Q: The target is a DUF1036 domain-containing protein from Nonomuraea fuscirosea: MTLWLANRTSSRVAAAITFADRSLCGGEGGDYHVRGWWNIDPGVRIQVDSRDLADVGRFWYSHGHSVTGETAPSGFQYACPPQRFDRCWLIWSSDGIPRFFKEHVVTGDDLTIDFTQAG

The starting binder is a nanobody: QVQLQESGGGLVQPGGSLRLSCTASESISSFDYVGWYRQISGKERELVARIFIGNGRTDYSDSVKGRFTITRDNTKNTVYLQMNSLKRGDTAVYYCNAFWFSDDRMTNIWGQGTQVTVSS

Here is the predicted structure of the unmutated complex.
Amino acid sequence: MTLWLANRTSSRVAAAITFADRSLCGGEGGDYHVRGWWNIDPGVRIQVDSRDLADVGRFWYSHGHSVTGETAPSGFQYACPPQRFDRCWLIWSSDGIPRFFKEHVVTGDDLTIDFTQAG
Amino acid sequence: QVQLQESGGGLVQPGGSLRLSCTASESISSFDYVGWYRQISGKERELVARIFIGNGRTDYSDSVKGRFTITRDNTKNTVYLQMNSLKRGDTAVYYCNAFWFSDDRMTNIWGQGTQVTVSS
């Protein structure tokens, strides 16, 4: 019951993940934790969370982009800084680049998020 | 379902002002934030300003700071964008967006957009 990111494209993907975290991000933080960047080479799969997904939440959100663009250019937006970040969803900075996050619903023991195209 | 209706767009000269309104079909008190985004022709939709409904905190993009002001009126379920000192580069379709969490799921809605054209 873990979360994996898999780059199934031909380009390096920079990925970010959003997940529920009321203990850290409750109140004005928006209940969700957002983290980046994972840089994933073509054909590589990485584990980004080893916790039981049922204990964290049913809804997970992912972003990926490469030199050819975003893998899912629709959904919810978060302004992501260019450097590695670890923030609460409702804490934006104006110097970030708006990036789209796609919703994933946990229905099984494990979740693998596949990045299949960018553009 | 909740709907958003934008108004106030139009044609204005450089240096002019417009006030956009976004009215929700239900109380805005349940939203986490309401924001204005714009899509300049040939570009992706970008955040302009947002206001957090619970505490009134505001965020602005660097390109509009000092010129645009976002405000709210909870009794009218309306959020406003006052746009001053308009420039040709502000020409875009402006969209209202409301965001909240429902049953630990991110939810947002968009209005249909209103055209703002800045030209002489």

A: Every structure and outcome here comes from computation, not from an assay.

Q: The first mutant combines N55D in CDR2 with F101I and T107Q in CDR3. N55 hydrogen-bonds to target E28, F101 rests against target G30 and Y32, and T107 grazes target F76. Does it qualify as an improvement?

A: It qualifies; predicted binding goes up, making this the current lead. I101 keeps the Y32 contact, Q107 still grazes F76, and D55 puts a negative charge near E28. These contacts don't explain the gain, and no single edit can take the credit.

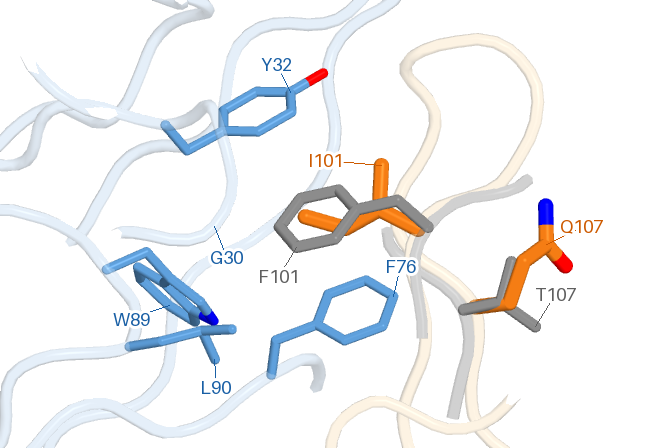
F101I and T107Q, with old side chains in gray, new ones in orange, and target G30, Y32, F76, W89 and L90 in blue. Throughout, dashed lines are the polar contacts of just the one model drawn; the discussion ignores those that don't recur across predictions.

Q: Next come R50L in CDR2, and D103S and R105G in CDR3. R50 brushes target W92 and D103 brushes target F59, while R105 lies against F59 and forms a salt bridge with target E103. Better or worse?

A: Neither; predicted binding is about the same, so the current lead stays. G105 loses the salt bridge, while L50 settles against W92. Nearby, binder Y33 gains contacts with W92 and the target Q77 backbone, and binder L47 shifts from W92 to target P98. Gains and losses may cancel.

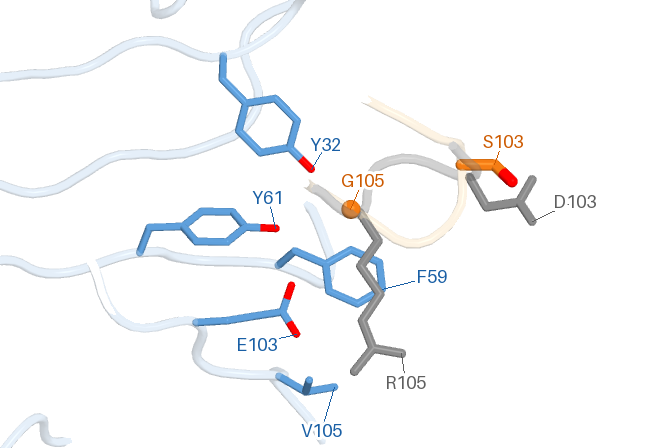
R105G and D103S, with target Y32, F59, Y61, E103 and V105.

Q: How does D103K alone affect affinity, given that D103 only skims target F59?

A: It has no discernible predicted effect and isn't kept. Lysine skims F59 too, so the position is probably too peripheral for a charge reversal to matter.

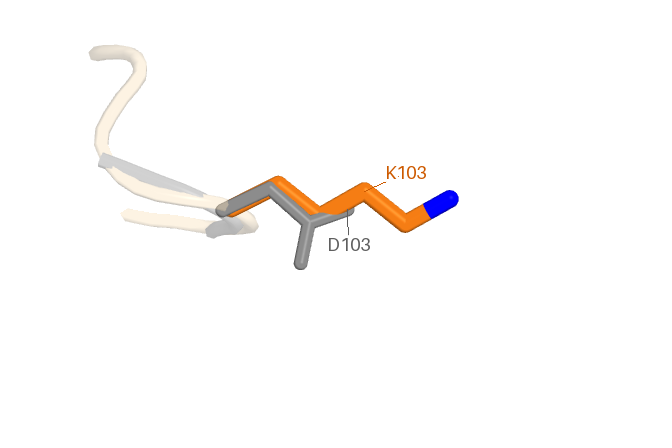
D103K, with no target residue close enough to draw.

Q: M106 in CDR3 nestles among target Y32, Y61, F76 and W89, with a backbone hydrogen bond to Y61. What is the net effect of M106L?

A: A net loss in predicted binding. Leucine keeps the same partners and the hydrogen bond, so the contacts alone don't explain it. Flexible, unbranched methionine may fit this aromatic pocket more closely.

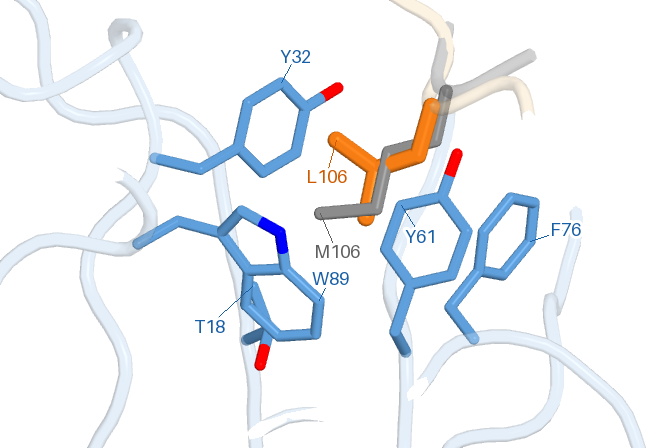
M106L among target T18, Y32, Y61, F76 and W89.

Q: F99 in CDR3 presses against target F76, W89 and L90. Does F99M push affinity up or down?

A: Down, in the prediction. Methionine retains only W89, which suggests that the broad phenyl ring is needed to span this hydrophobic patch.

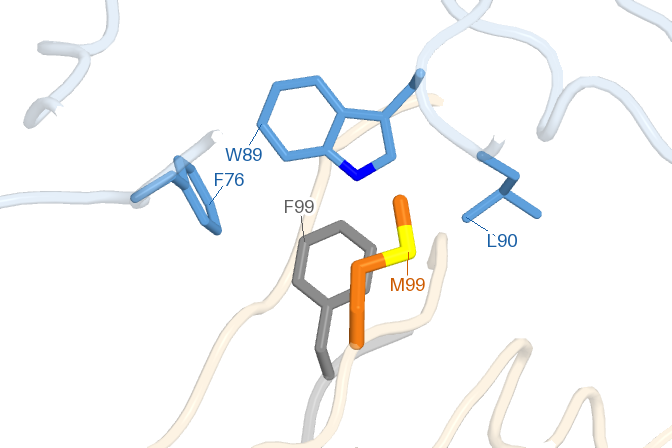
F99M beside target F76, W89 and L90.

Q: Back at M106, in the target's aromatic pocket, does M106V improve affinity?

A: No, predicted affinity drops sharply, and no reliable binding arrangement emerges. Valine is short and branches next to the backbone, so it probably cannot fill the space that methionine reaches.

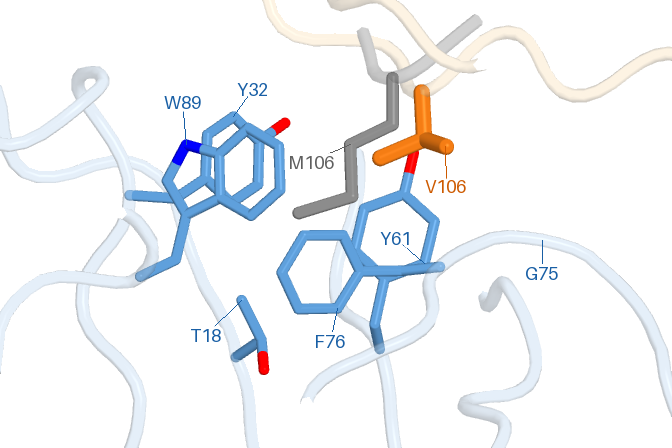
M106V with target T18, Y32, Y61, G75, F76 and W89.

Q: Now take R57Y and D59R in CDR2, plus Q107F. R57 lightly touches target E28 and L90, D59 rests on target W92, and Q107 grazes target F76. Does this mutant make the cut?

A: It doesn't; predicted binding goes down. Y57 has no stable contact, R59 keeps W92 and adds a hydrogen bond to the target S93 backbone, and F107 still grazes F76. Removing arginine near acidic E28 could contribute, but the edits can't be separated.

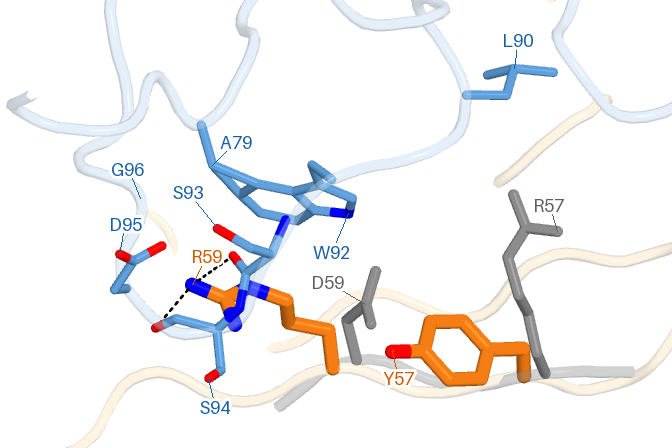
D59R and R57Y, with target residues including L90, W92, S93 and S94.

Q: R105L replaces the arginine that lies against target F59 and pairs with target E103. Is it better or worse than the current lead?

A: Far worse in predicted binding, with no dependable placement on the target. Leucine cannot form the salt bridge, and putting a greasy group beside the glutamate may add to the cost.

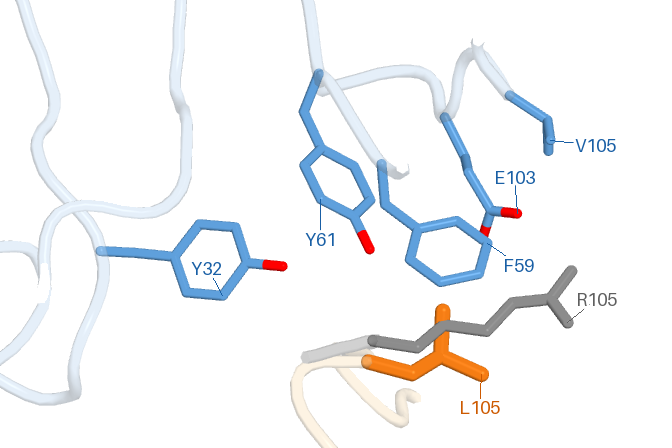
R105L with target Y32, F59, Y61, E103 and V105.

Q: In CDR2, F52 leans on target L90, R57 brushes target E28 and L90, and D59 meets target W92. What do F52L, R57L and D59S together do to affinity?

A: Nothing discernible in the prediction, so the current lead stands. L52 and S59 only graze L90 and W92, respectively, and L57 makes no lasting contact. These CDR2 contacts appear to be secondary.

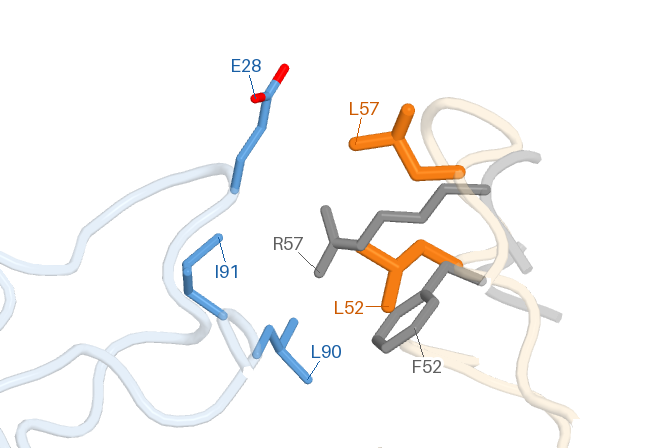
R57L and F52L near target E28, L90 and I91.

Q: What is the net effect of R105I, again replacing the partner of target F59 and E103?

A: A large net loss in predicted binding, and the complex is too uncertain to read contacts from. Glycine also lacks the salt bridge yet is tolerated in the earlier triple mutant. Either hydrophobic bulk is the greater problem here, or glycine's companion edits compensate.

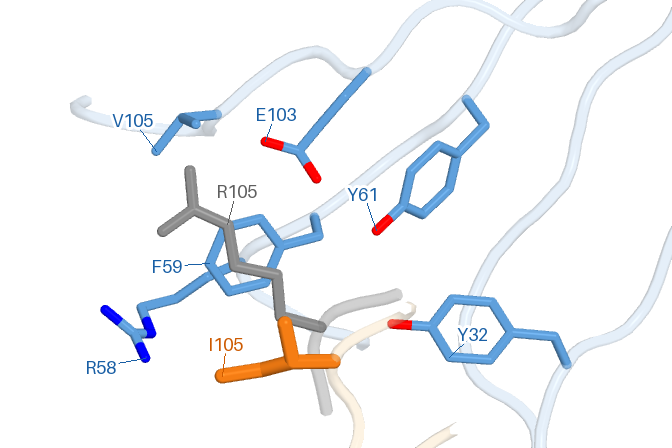
R105I with target Y32, R58, F59, Y61, E103 and V105.

Q: Binder D59 sits against target W92. Does D59M move affinity up or down?

A: Neither direction, the prediction suggests, so D59 stays. Methionine sits against W92 as well, and its extra hydrophobicity seems to add little there.

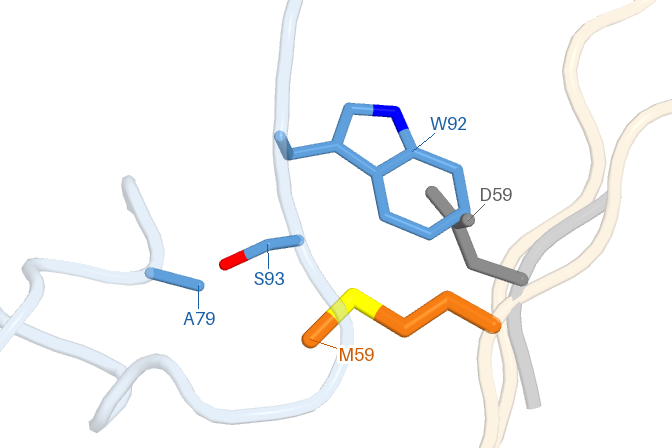
D59M near target A79, W92 and S93.

Q: D55 is near target E28. D104 forms a salt bridge with target R22 and a backbone hydrogen bond with target Y32, and R105 pairs with target E103. Does combining D55H, D104W and R105F improve affinity?

A: No, predicted affinity falls steeply, and the binder finds no convincing position. Bulky aromatics replace both CDR3 salt bridges, a plausible cause. Since hydrophobic edits at 105 are already damaging alone, the cost of D104W or D55H remains unknown.

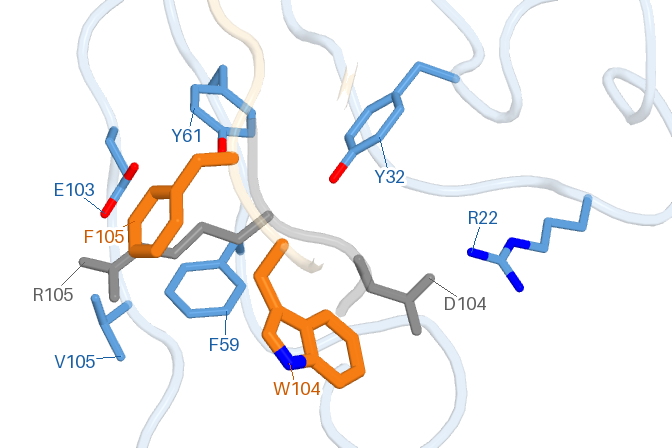
R105F and D104W, with target R22, Y32, F59, Y61, E103 and V105.

Q: Does D103M, at the position that skims target F59, qualify as an improvement?

A: It doesn't; predicted binding is flat, and the edit is left behind. Methionine makes the same glancing contact, apparently finding little surface to bury itself against.

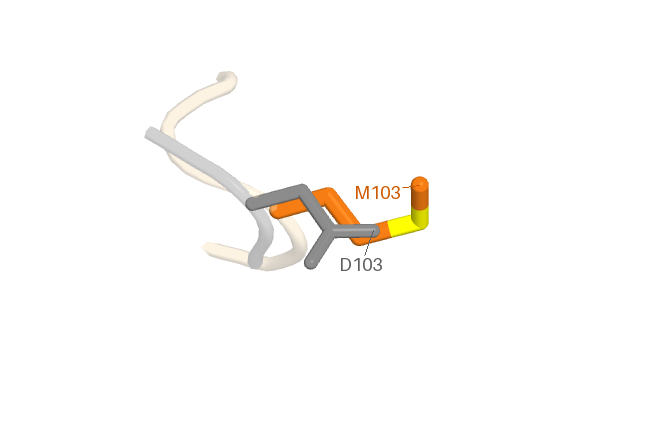
D103M, with no target residue near enough to show.

Q: Y33 in CDR1 rests against target L90. Does the Y33F mutant fare better or worse?

A: Better; predicted binding improves, and it becomes the current lead. F33 keeps the L90 contact, so the contacts offer no clear explanation. Removing the polar hydroxyl may suit the ring's hydrophobic surroundings.

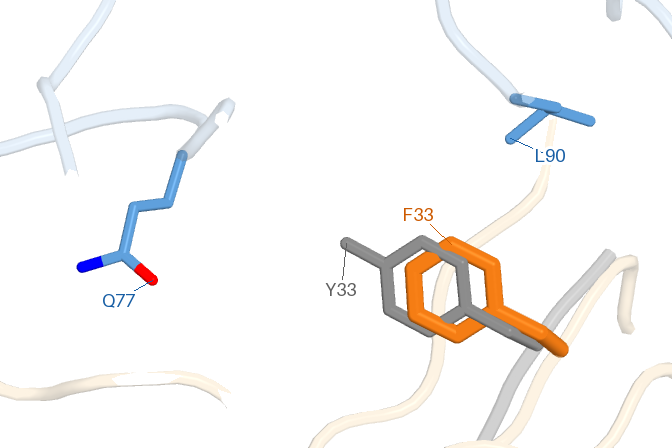
Y33F beside target Q77 and L90.

Q: N108 in CDR3 lies against target F76. What is the effect of N108Q?

A: Predicted affinity increases, and the edit joins the current lead. Q108 keeps F76 and adds a hydrogen bond to the target G75 backbone, probably because its extra methylene lets the amide reach. Binder framework residue E44 also gains contact with target F100.

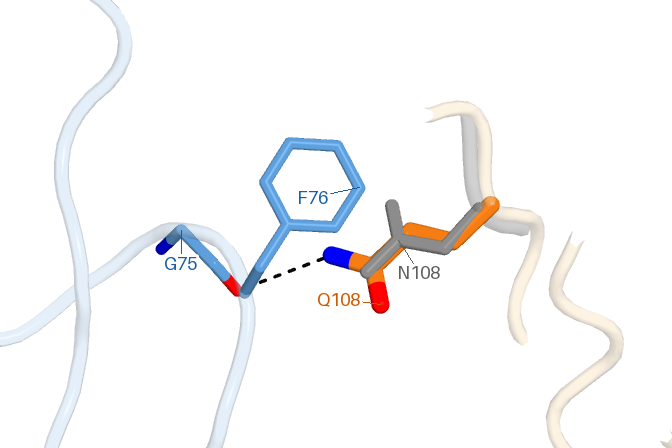
N108Q beside target G75 and F76.

Q: What is the net result of F33A, at the ring that meets target L90?

A: A net loss in predicted binding. Alanine has no stable target contact, and a salt bridge that binder R57 makes with target E28 in the current lead disappears. With phenylalanine ahead of both tyrosine and alanine, the site seems to prefer a large nonpolar side chain.

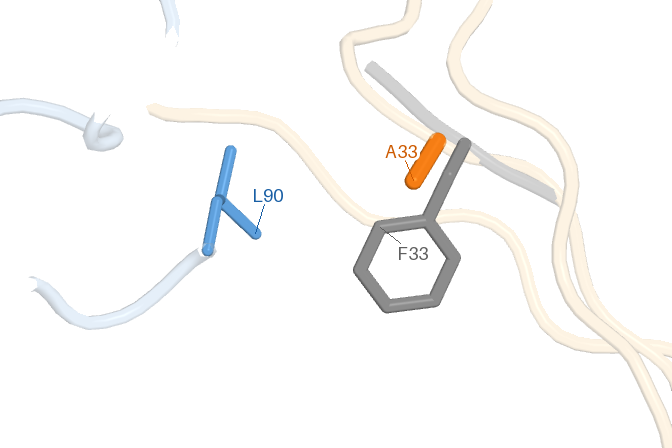
F33A beside target L90.

Q: I53 in CDR2 has no consistent contact with the target. Does I53S push affinity up or down?

A: Neither way in the prediction, so I53 stays. Serine makes no stable contact either. The bridge from binder R57 to target E28 is lost here too, suggesting that F33A suffers mainly from losing its ring.

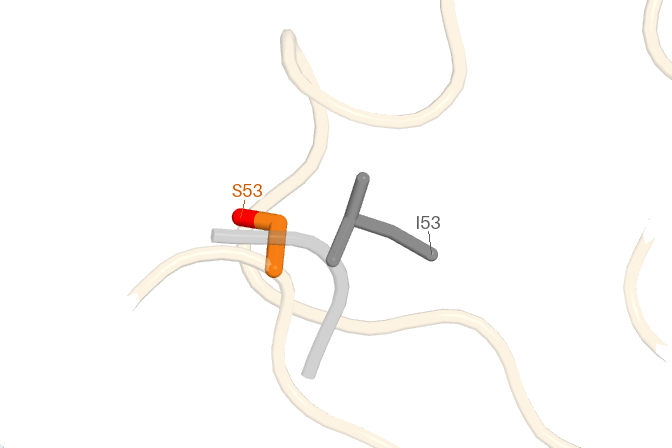
I53S, with no target residue close enough to draw.

Q: Does D103E, lengthening the binder aspartate that grazes target F59, improve affinity?

A: No, predicted affinity is steady, and the current lead is unchanged. Glutamate grazes F59 just as lysine and methionine do, consistent with a position at the interface's edge.

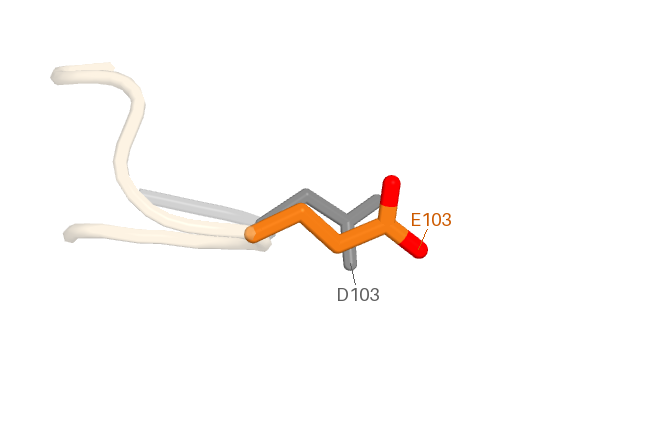
D103E, with no target residue near enough to show.

Q: Which design is best overall?

A: The one carrying Y33F, N55D, F101I, T107Q and N108Q. It is predicted to bind far better than the start, and its interface is modelled with confidence.

Its sequence is: QVQLQESGGGLVQPGGSLRLSCTASESISSFDFVGWYRQISGKERELVARIFIGDGRTDYSDSVKGRFTITRDNTKNTVYLQMNSLKRGDTAVYYCNAFWISDDRMQQIWGQGTQVTVSS

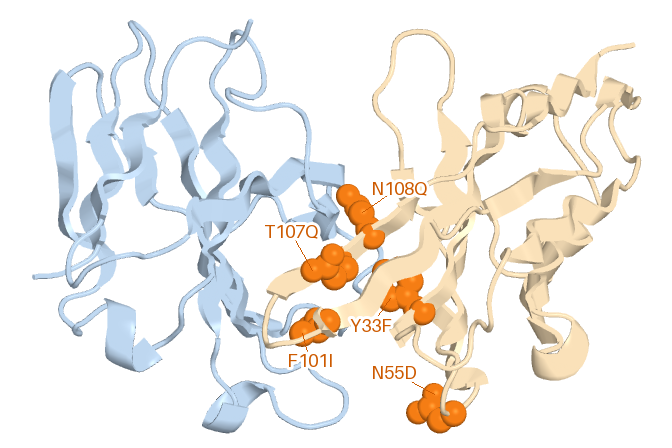
The final complex, with the target in pale blue, the binder in pale orange and side chains that differ from the start as orange spheres.

Q: What does this target want from a binder?

A: The predictions favor a closely fitted hydrophobic core. Binder M106 supplies a flexible, unbranched chain among target Y32, Y61, F76 and W89. Binder F99 spans target F76, W89 and L90, and binder F33 offers L90 a ring without a hydroxyl.

Around that core, they favor glutamine at 108, long enough to reach the target G75 backbone, and arginine at 105 opposite target E103. Binder D104 pairs with target R22, though its contribution is never isolated, and neither are those of N55D, F101I and T107Q. The framework also touches target Q77, W92, S94 and F100, but no edit tests those binder positions.

Binder positions 53 and 103 tolerate the edits tried, and 59 accepts methionine, all without gain. The predictions argue against branched residues at 106, losing the rings at 33 or 99, and bulky hydrophobic residues at 105.